Student: A lone tryptophan lies among phenylalanines on the strands of the cold shock-like protein CspG. How does a helical minibinder meet that surface?

The target is MSNSTTGLVKWFNEEKGFGFITQDNGGDDVFVHFRSITSDGFKTLAEGQKVSFEVEQGQKGLQAANVVAL

The starting binder is SPPPSEKTLEELISFLEKAIKKAKKENLSNKELKKIDKKFSKRVDASGNPMLINQIGAQKNHFVEVMPGESYLTLLEMYLIIAEHMLKDVRAAQ

This is the structural model for those sequences.
Amino acid sequence: MSNSTTGLVKWFNEEKGFGFITQDNGGDDVFVHFRSITSDGFKTLAEGQKVSFEVEQGQKGLQAANVVAL
Amino acid sequence: SPPPSEKTLEELISFLEKAIKKAKKENLSNKELKKIDKKFSKRVDASGNPMLINQIGAQKNHFVEVMPGESYLTLLEMYLIIAEHMLKDVRAAQ
Repeated sequence: MSNSTTGLVKWFNEEKGFGFITQDNGGDDVFVHFRSITSDGFKTLAEGQKVSFEVEQGQKGLQAANVVAL
Repeated sequence: SPPPSEKTLEELISFLEKAIKKAKKENLSNKELKKIDKKFSKRVDASGNPMLINQIGAQKNHFVEVMPGESYLTLLEMYLIIAEHMLKDVRAAQ
């Protein structure tokens, strides 16, 4: 059983391959990079896309792992 | 956490735009670009704003860990994108 959470893609810049996710639980926004997207095919996200993901605490700020489009 | 002020974001964006223009015009080395990153990070930390510190920090952590060999110019450009989105959000909330 994973400790995943859900949220909505706040924005995603396709040129640089990164963006931020707004967590459903009201936590801080979470950084996402295209390499963390586990979907087959194009590794990109759309603004407003519902996702599941795991949150990793970095030294400063949060980053997403195992991002799956829902 | 409250978002940073519009003035804080405008000042950071101005710093980044000026630094990026100089870096491109003068073909600054990665060593020089790292010094610019340190100056920018000091300004972010001095703001005391947790949202700004956290989002800029998350980008820097990813850049260092996952993008070895990339120019720090790319990092500065990514910071600018973050700050511009924050400014858009702050203005929309008024």

Tutor: Binder helix 4 covers that tryptophan, Trp11, along with the target's Phe18 and Phe20. Helix 3 crosses the target's Phe31 and His33 and meets its loop from Gly58 to Gly61. All structures here, and all verdicts on whether binding rises, falls or holds, are computed rather than measured. Each mutant is compared with the parent, the best design so far.

Student: What does I81A, in helix 4, do?

Tutor: It ranks far lower than the parent. Binder Ile81 nestles against the target's Trp11, Asn13, Lys16 and Phe18, whereas the alanine mutant cannot be placed reliably. A methyl group probably leaves too much of that largely greasy patch unfilled.

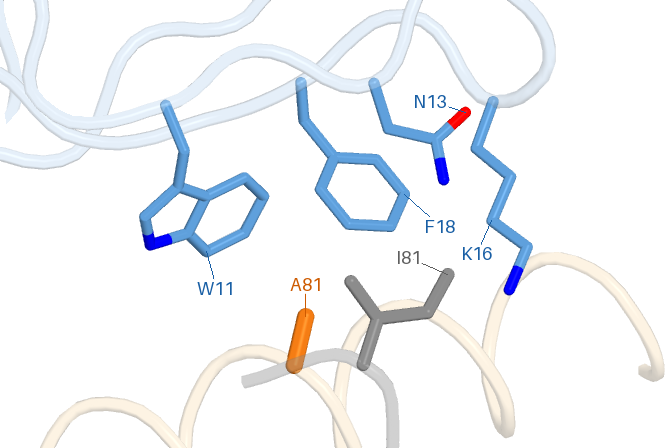
I81A, with the old side chain in gray, the new in orange, and target Trp11, Asn13, Lys16 and Phe18 in blue. Dashes in these pictures mark polar contacts in a single prediction; the description keeps to bonds found in a majority of the models.

Student: And D45L in helix 2 with E65F in helix 3?

Tutor: The pair comes out far behind in the prediction. Binder Asp45 forms a salt bridge with target Lys60, and binder Glu65 grazes target Gln63. Both charges become hydrophobic groups, and no dependable binding arrangement emerges. Leucine cannot keep the bridge, but either edit could be responsible.

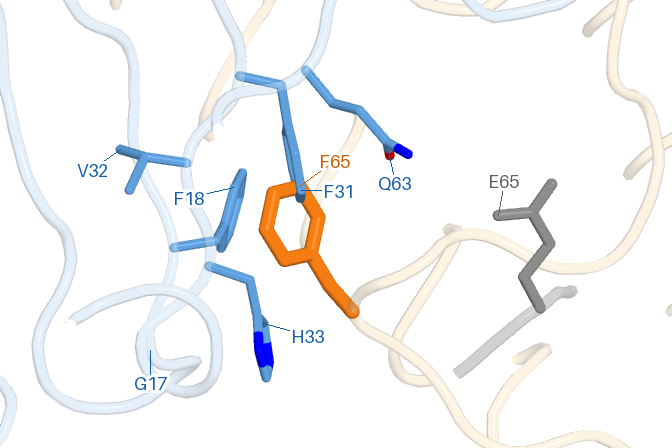
E65F, laid onto the parent's pose, with target Phe18, Phe31, His33 and Gln63.

Student: What about G57A in helix 3?

Tutor: It scores far below the parent. Binder Gly57 only brushes target Lys60, while alanine presses against it. The binder also loses Asp45's bridge to that lysine and Ala58's contact with target Phe31. Even a methyl seems to crowd the target's loop.

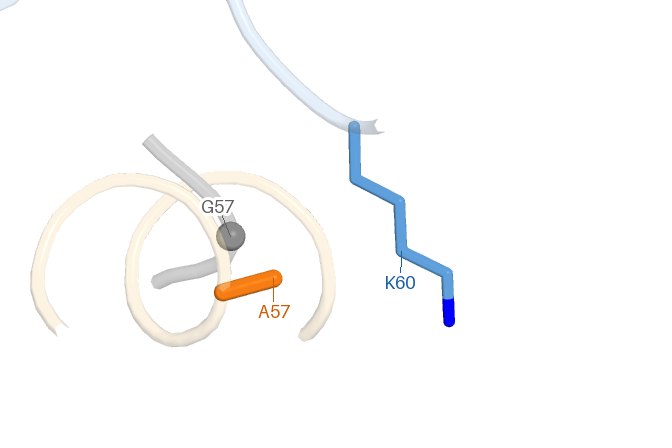
G57A beside target Lys60.

Student: How do N54G in helix 3 and E77R in helix 4 fare?

Tutor: Together they rank lower. Binder Asn54 rests on target Gly61, which glycine hardly reaches. Arginine gives up binder Glu77's salt bridge to target Lys16 without finding a lasting partner, and binder Met78 leaves that lysine too. Lost packing or charge reversal could each contribute.

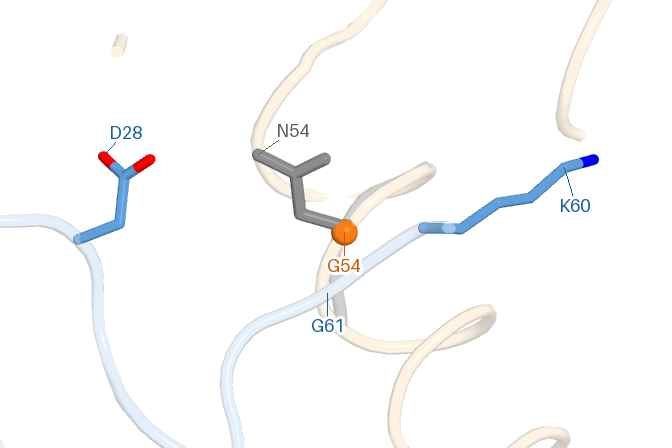
N54G with target Asp28, Lys60 and Gly61.

Student: Suppose N54I is combined with I81L.

Tutor: That mutant falls far below the parent. Its placement is too uncertain to say what replaces binder Asn54's contact with target Gly61, or Ile81's fit around target Trp11 and Phe18. One edit removes a polar amide and the other moves a branch point, so leucine alone cannot be blamed.

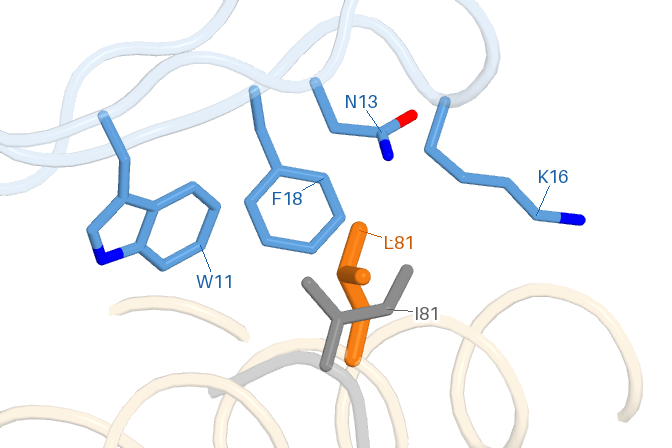
I81L with target Trp11, Asn13, Lys16 and Phe18.

Student: And D45E with A58G, in helix 3?

Tutor: These score far lower, and the model settles on no trustworthy complex. In the parent, binder Ala58 sits on target Phe31 and Gly61, and its backbone hydrogen-bonds to that of target Lys60. Glycine removes the methyl and may loosen the helix, while glutamate lengthens the acid that pairs with Lys60. Their effects can't be separated.

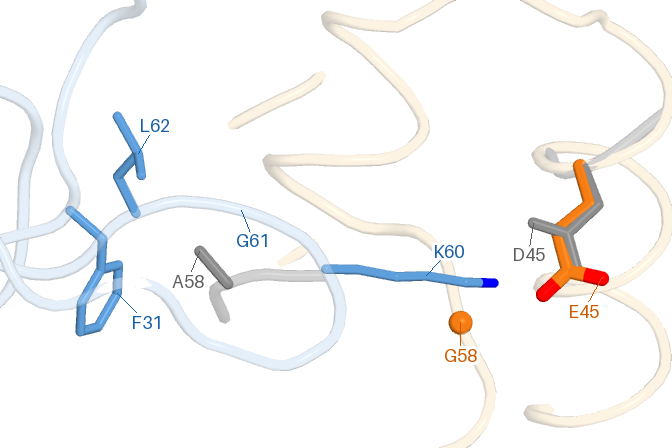
A58G and D45E, laid onto the parent's pose, with target Phe31, Lys60, Gly61 and Leu62.

Student: What happens with Q59A in helix 3?

Tutor: It comes out far ahead in the prediction and becomes the parent. Alanine touches target Phe31, as glutamine does. Binder Met78 shifts from target Lys16 to Phe31, and binder Glu77 now lies against Lys16. Replacing a long polar side chain with a small, helix-friendly one plausibly lets nonpolar groups close around the ring.

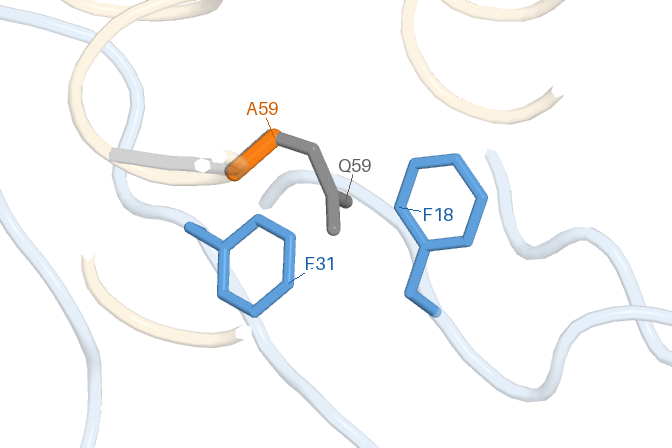
Q59A with target Phe18 and Phe31.

Student: What about K60H and N61D, both in helix 3?

Tutor: They rank higher, and both are carried forward. Binder Lys60 has no consistent target partner, and histidine just skims the target's own Lys60. Binder Asn61 only grazes the target's loop in the parent, but aspartate settles against its Gly58, Gln59 and Lys60 and hydrogen-bonds to the backbone of its Gln59, Lys60 and Gly61. Binder Glu65 also gains a hydrogen bond to target Gln63. A carboxylate suits backbone NH groups, making aspartate the likelier contributor, though neither edit is tested alone.

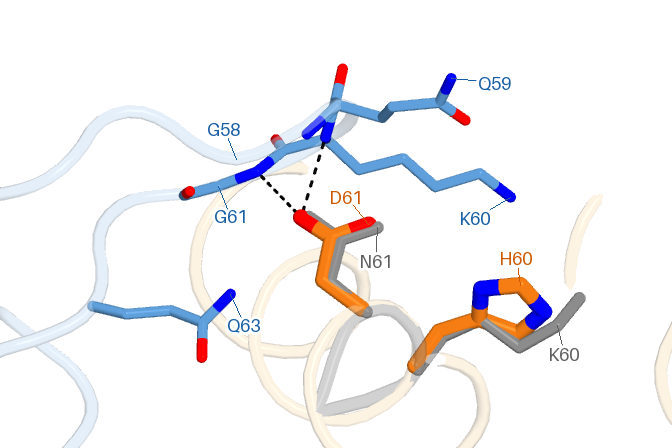
N61D and K60H with target Gly58, Gln59, Lys60, Gly61 and Gln63.

Student: Staying in helix 3, what do Q55N and H62Y do?

Tutor: They score about level with the parent, which stays. Like binder Gln55, asparagine touches target Phe20, but it misses the hydrogen bond to target Asp29. Tyrosine keeps binder His62's contacts with target Phe31 and His33, hydrogen bond included, and reaches target Gln63, while binder Glu65 loses its bond there. Gains and losses may cancel.

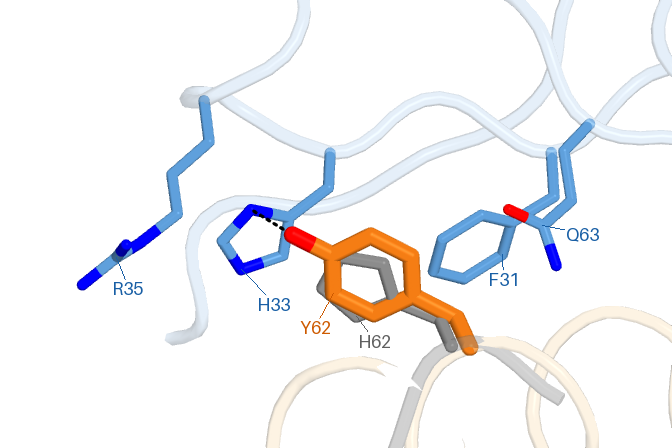
H62Y with target Phe31, His33, Arg35 and Gln63.

Student: How about A58R with D61W?

Tutor: The prediction puts them far behind. Arginine keeps contact with target Phe31 and hydrogen-bonds to target Gln63, but tryptophan merely leans on target Lys60, without aspartate's backbone bonds. Binder Asn54 loses the parent's hydrogen bonds to the backbone of target Asp29 and Leu62, and binder Gln55 loses its bond to Asp29. The combined bulk probably unseats helix 3.

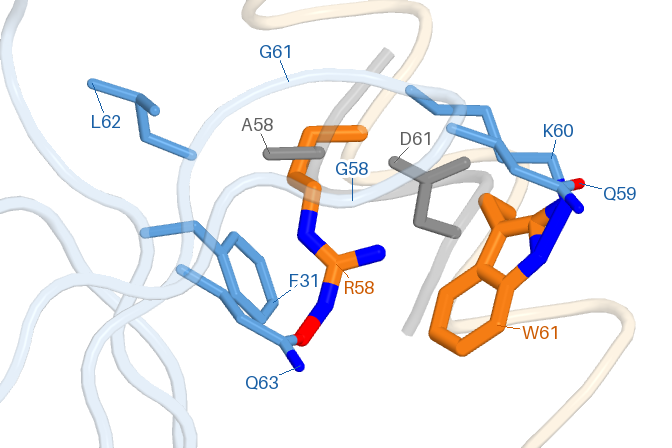
A58R and D61W with target Phe31, Gln63 and the loop from Gly58 to Leu62.

Student: And H85W in helix 4?

Tutor: It ranks about the same, so histidine stays. Both side chains lie against target Trp11, and the larger ring picks up no further partner, which may be why it adds nothing.

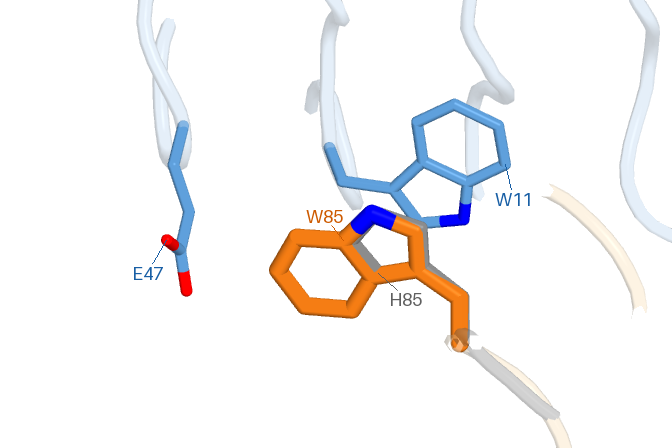
H85W with target Trp11 and Glu47.

Student: Where do G57P and D61L land?

Tutor: Below the parent. Proline bears on target Lys60, which glycine only grazes, and may strain the helix. Leucine cannot make aspartate's hydrogen bonds and scarcely meets the target's loop, and binder Glu65's bond to target Gln63 disappears. Either edit could account for the drop.

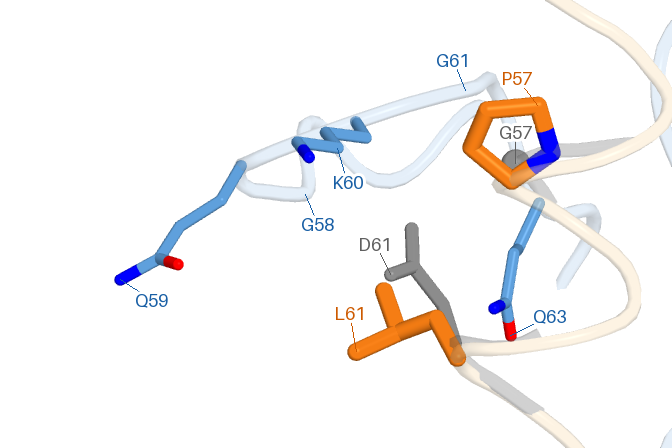
D61L and G57P with target Gly58, Gln59, Lys60, Gly61 and Gln63.

Student: What of S1Q, at the binder's N-terminus, with D61Q?

Tutor: This mutant ranks lower. Binder position 1 only brushes target Asp28 either way. Binder Gln61 keeps hydrogen bonds to the backbone of target Gln59 and Lys60 but not Gly61, and lies against less of the loop. Binder Glu65 loses its bond to target Gln63, although Ala58's backbone gains one. The longer, neutral side chain at 61 is the likelier cause.

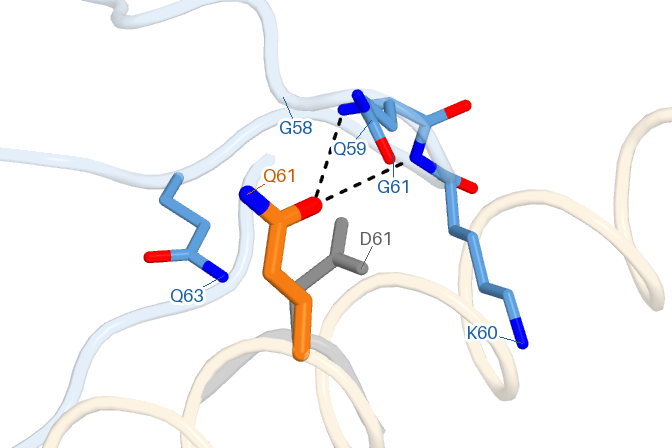
D61Q with target Gly58, Gln59, Lys60, Gly61 and Gln63.

Student: And M78E with I82F, in helix 4?

Tutor: They come out far behind in the prediction. Binder Met78 covers target Phe18 and Phe31, while glutamate reaches only Phe18. Phenylalanine keeps binder Ile82's contacts with target Trp11, Phe18 and Phe20 and adds Phe31, but binder Ala59 loses Phe31 and Ile81 loses target Asn13. A charge against aromatic rings, crowding, or both may be at fault.

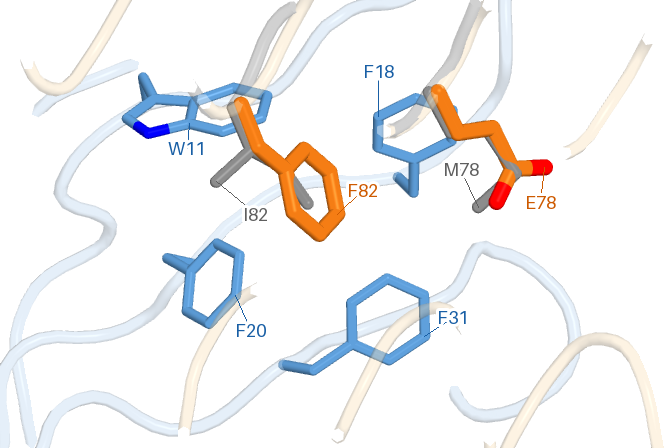
I82F and M78E with target Trp11, Phe18, Phe20 and Phe31.

Student: What does E77S do?

Tutor: It scores on a par with the parent and is not kept. Serine gives up the salt bridge and packing with target Lys16, while binder Val66 gains contact with target Arg35. The bridge looks dispensable, so its loss alone probably doesn't explain the earlier N54G and E77R result.

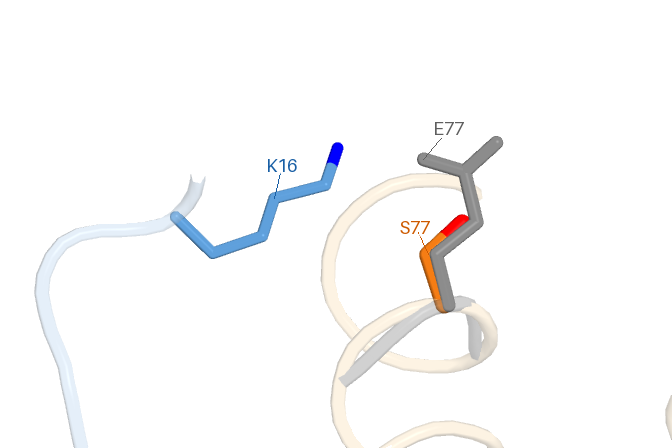
E77S beside target Lys16.

Student: And A58L?

Tutor: It ranks lower. Leucine keeps alanine's contacts with target Phe31 and Gly61 and adds target Lys60 and Gln63. Yet binder Asn54 loses its bonds to the backbone of target Asp29 and Leu62, and binder Gln55 its bond to Asp29. The arginine mutant shows the same losses, suggesting that bulk at 58 wedges this end of the helix away.

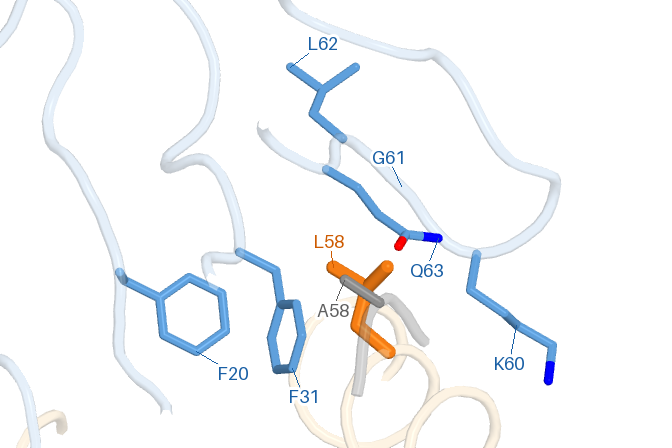
A58L with target Phe20, Phe31, Lys60, Gly61, Leu62 and Gln63.

Student: How does Q55V fare with D89E, in helix 4?

Tutor: The pair comes out about even in the prediction, leaving the parent in place. Valine still touches target Phe20 but cannot hydrogen-bond to target Asp29, and binder His62 loses its bond to target His33. Glutamate preserves binder Asp89's salt bridge with target Lys10 and adds packing against it, perhaps compensating.

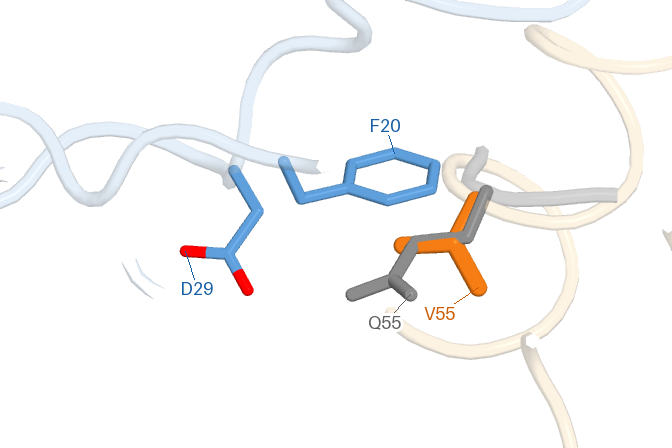
Q55V with target Phe20 and Asp29.

Student: What about Q55D?

Tutor: Its score is much the same, and glutamine stays. Aspartate keeps contact with target Phe20 but trades the hydrogen bond to target Asp29 for a like charge nearby. Binder His62 loses its bond to target His33, while binder Asn54 gains contact with target Asp28. The contacts don't explain why the repulsion costs so little.

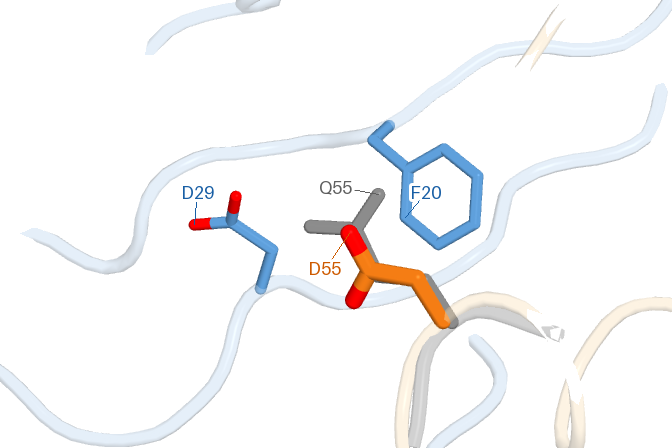
Q55D with target Phe20 and Asp29.

Student: And H85M?

Tutor: It ranks alongside the parent and is not adopted. Methionine rests on target Trp11 as histidine and tryptophan do, so covering that ring apparently needs no aromatic side chain here.

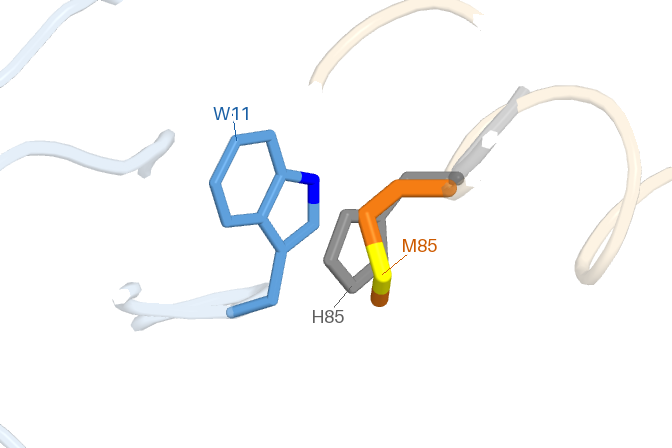
H85M beside target Trp11.

Student: Which design is best overall?

Tutor: The one carrying Q59A, K60H and N61D. It ranks far higher than the start, and its interface is predicted with confidence.

Its sequence is SPPPSEKTLEELISFLEKAIKKAKKENLSNKELKKIDKKFSKRVDASGNPMLINQIGAAHDHFVEVMPGESYLTLLEMYLIIAEHMLKDVRAAQ

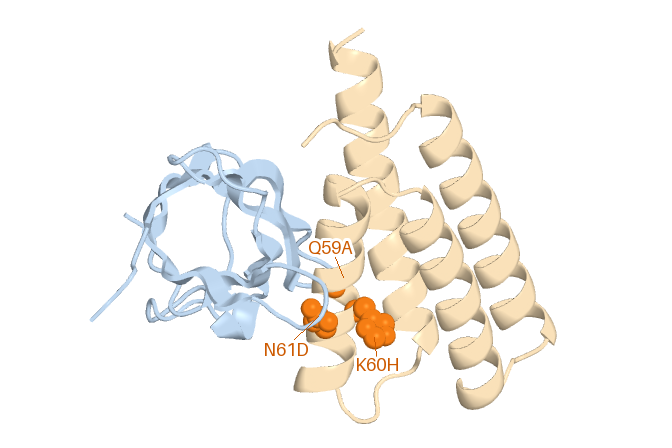
The final complex, with the target pale blue, the binder pale orange and side chains that differ from the start as orange spheres.

Student: So what does this target want from a binder?

Tutor: The predictions favor nonpolar cover for the target's Trp11, Phe18, Phe20 and Phe31, supplied by binder Met78, Ile81 and Ile82, with Ile81 the most directly tested. They favor small residues along binder helix 3: glycine at 57 and alanine at 58 and 59. Against the backbone of the target's loop they favor a short acid, binder Asp61, which arrives together with His60. Binder Asn54 and His62 add hydrogen bonds, though neither is tested alone.

Binder positions 55, 77 and 85 tolerate the alternatives tried singly, and a longer acid at 89 seems acceptable. The predictions argue against shrinking Ile81 or enlarging 57 or 58 and, from paired edits only, against replacing Asp61 or putting charge and extra bulk among the target's rings. Extra contacts bring no predicted advantage when they displace the polar ones holding helix 3.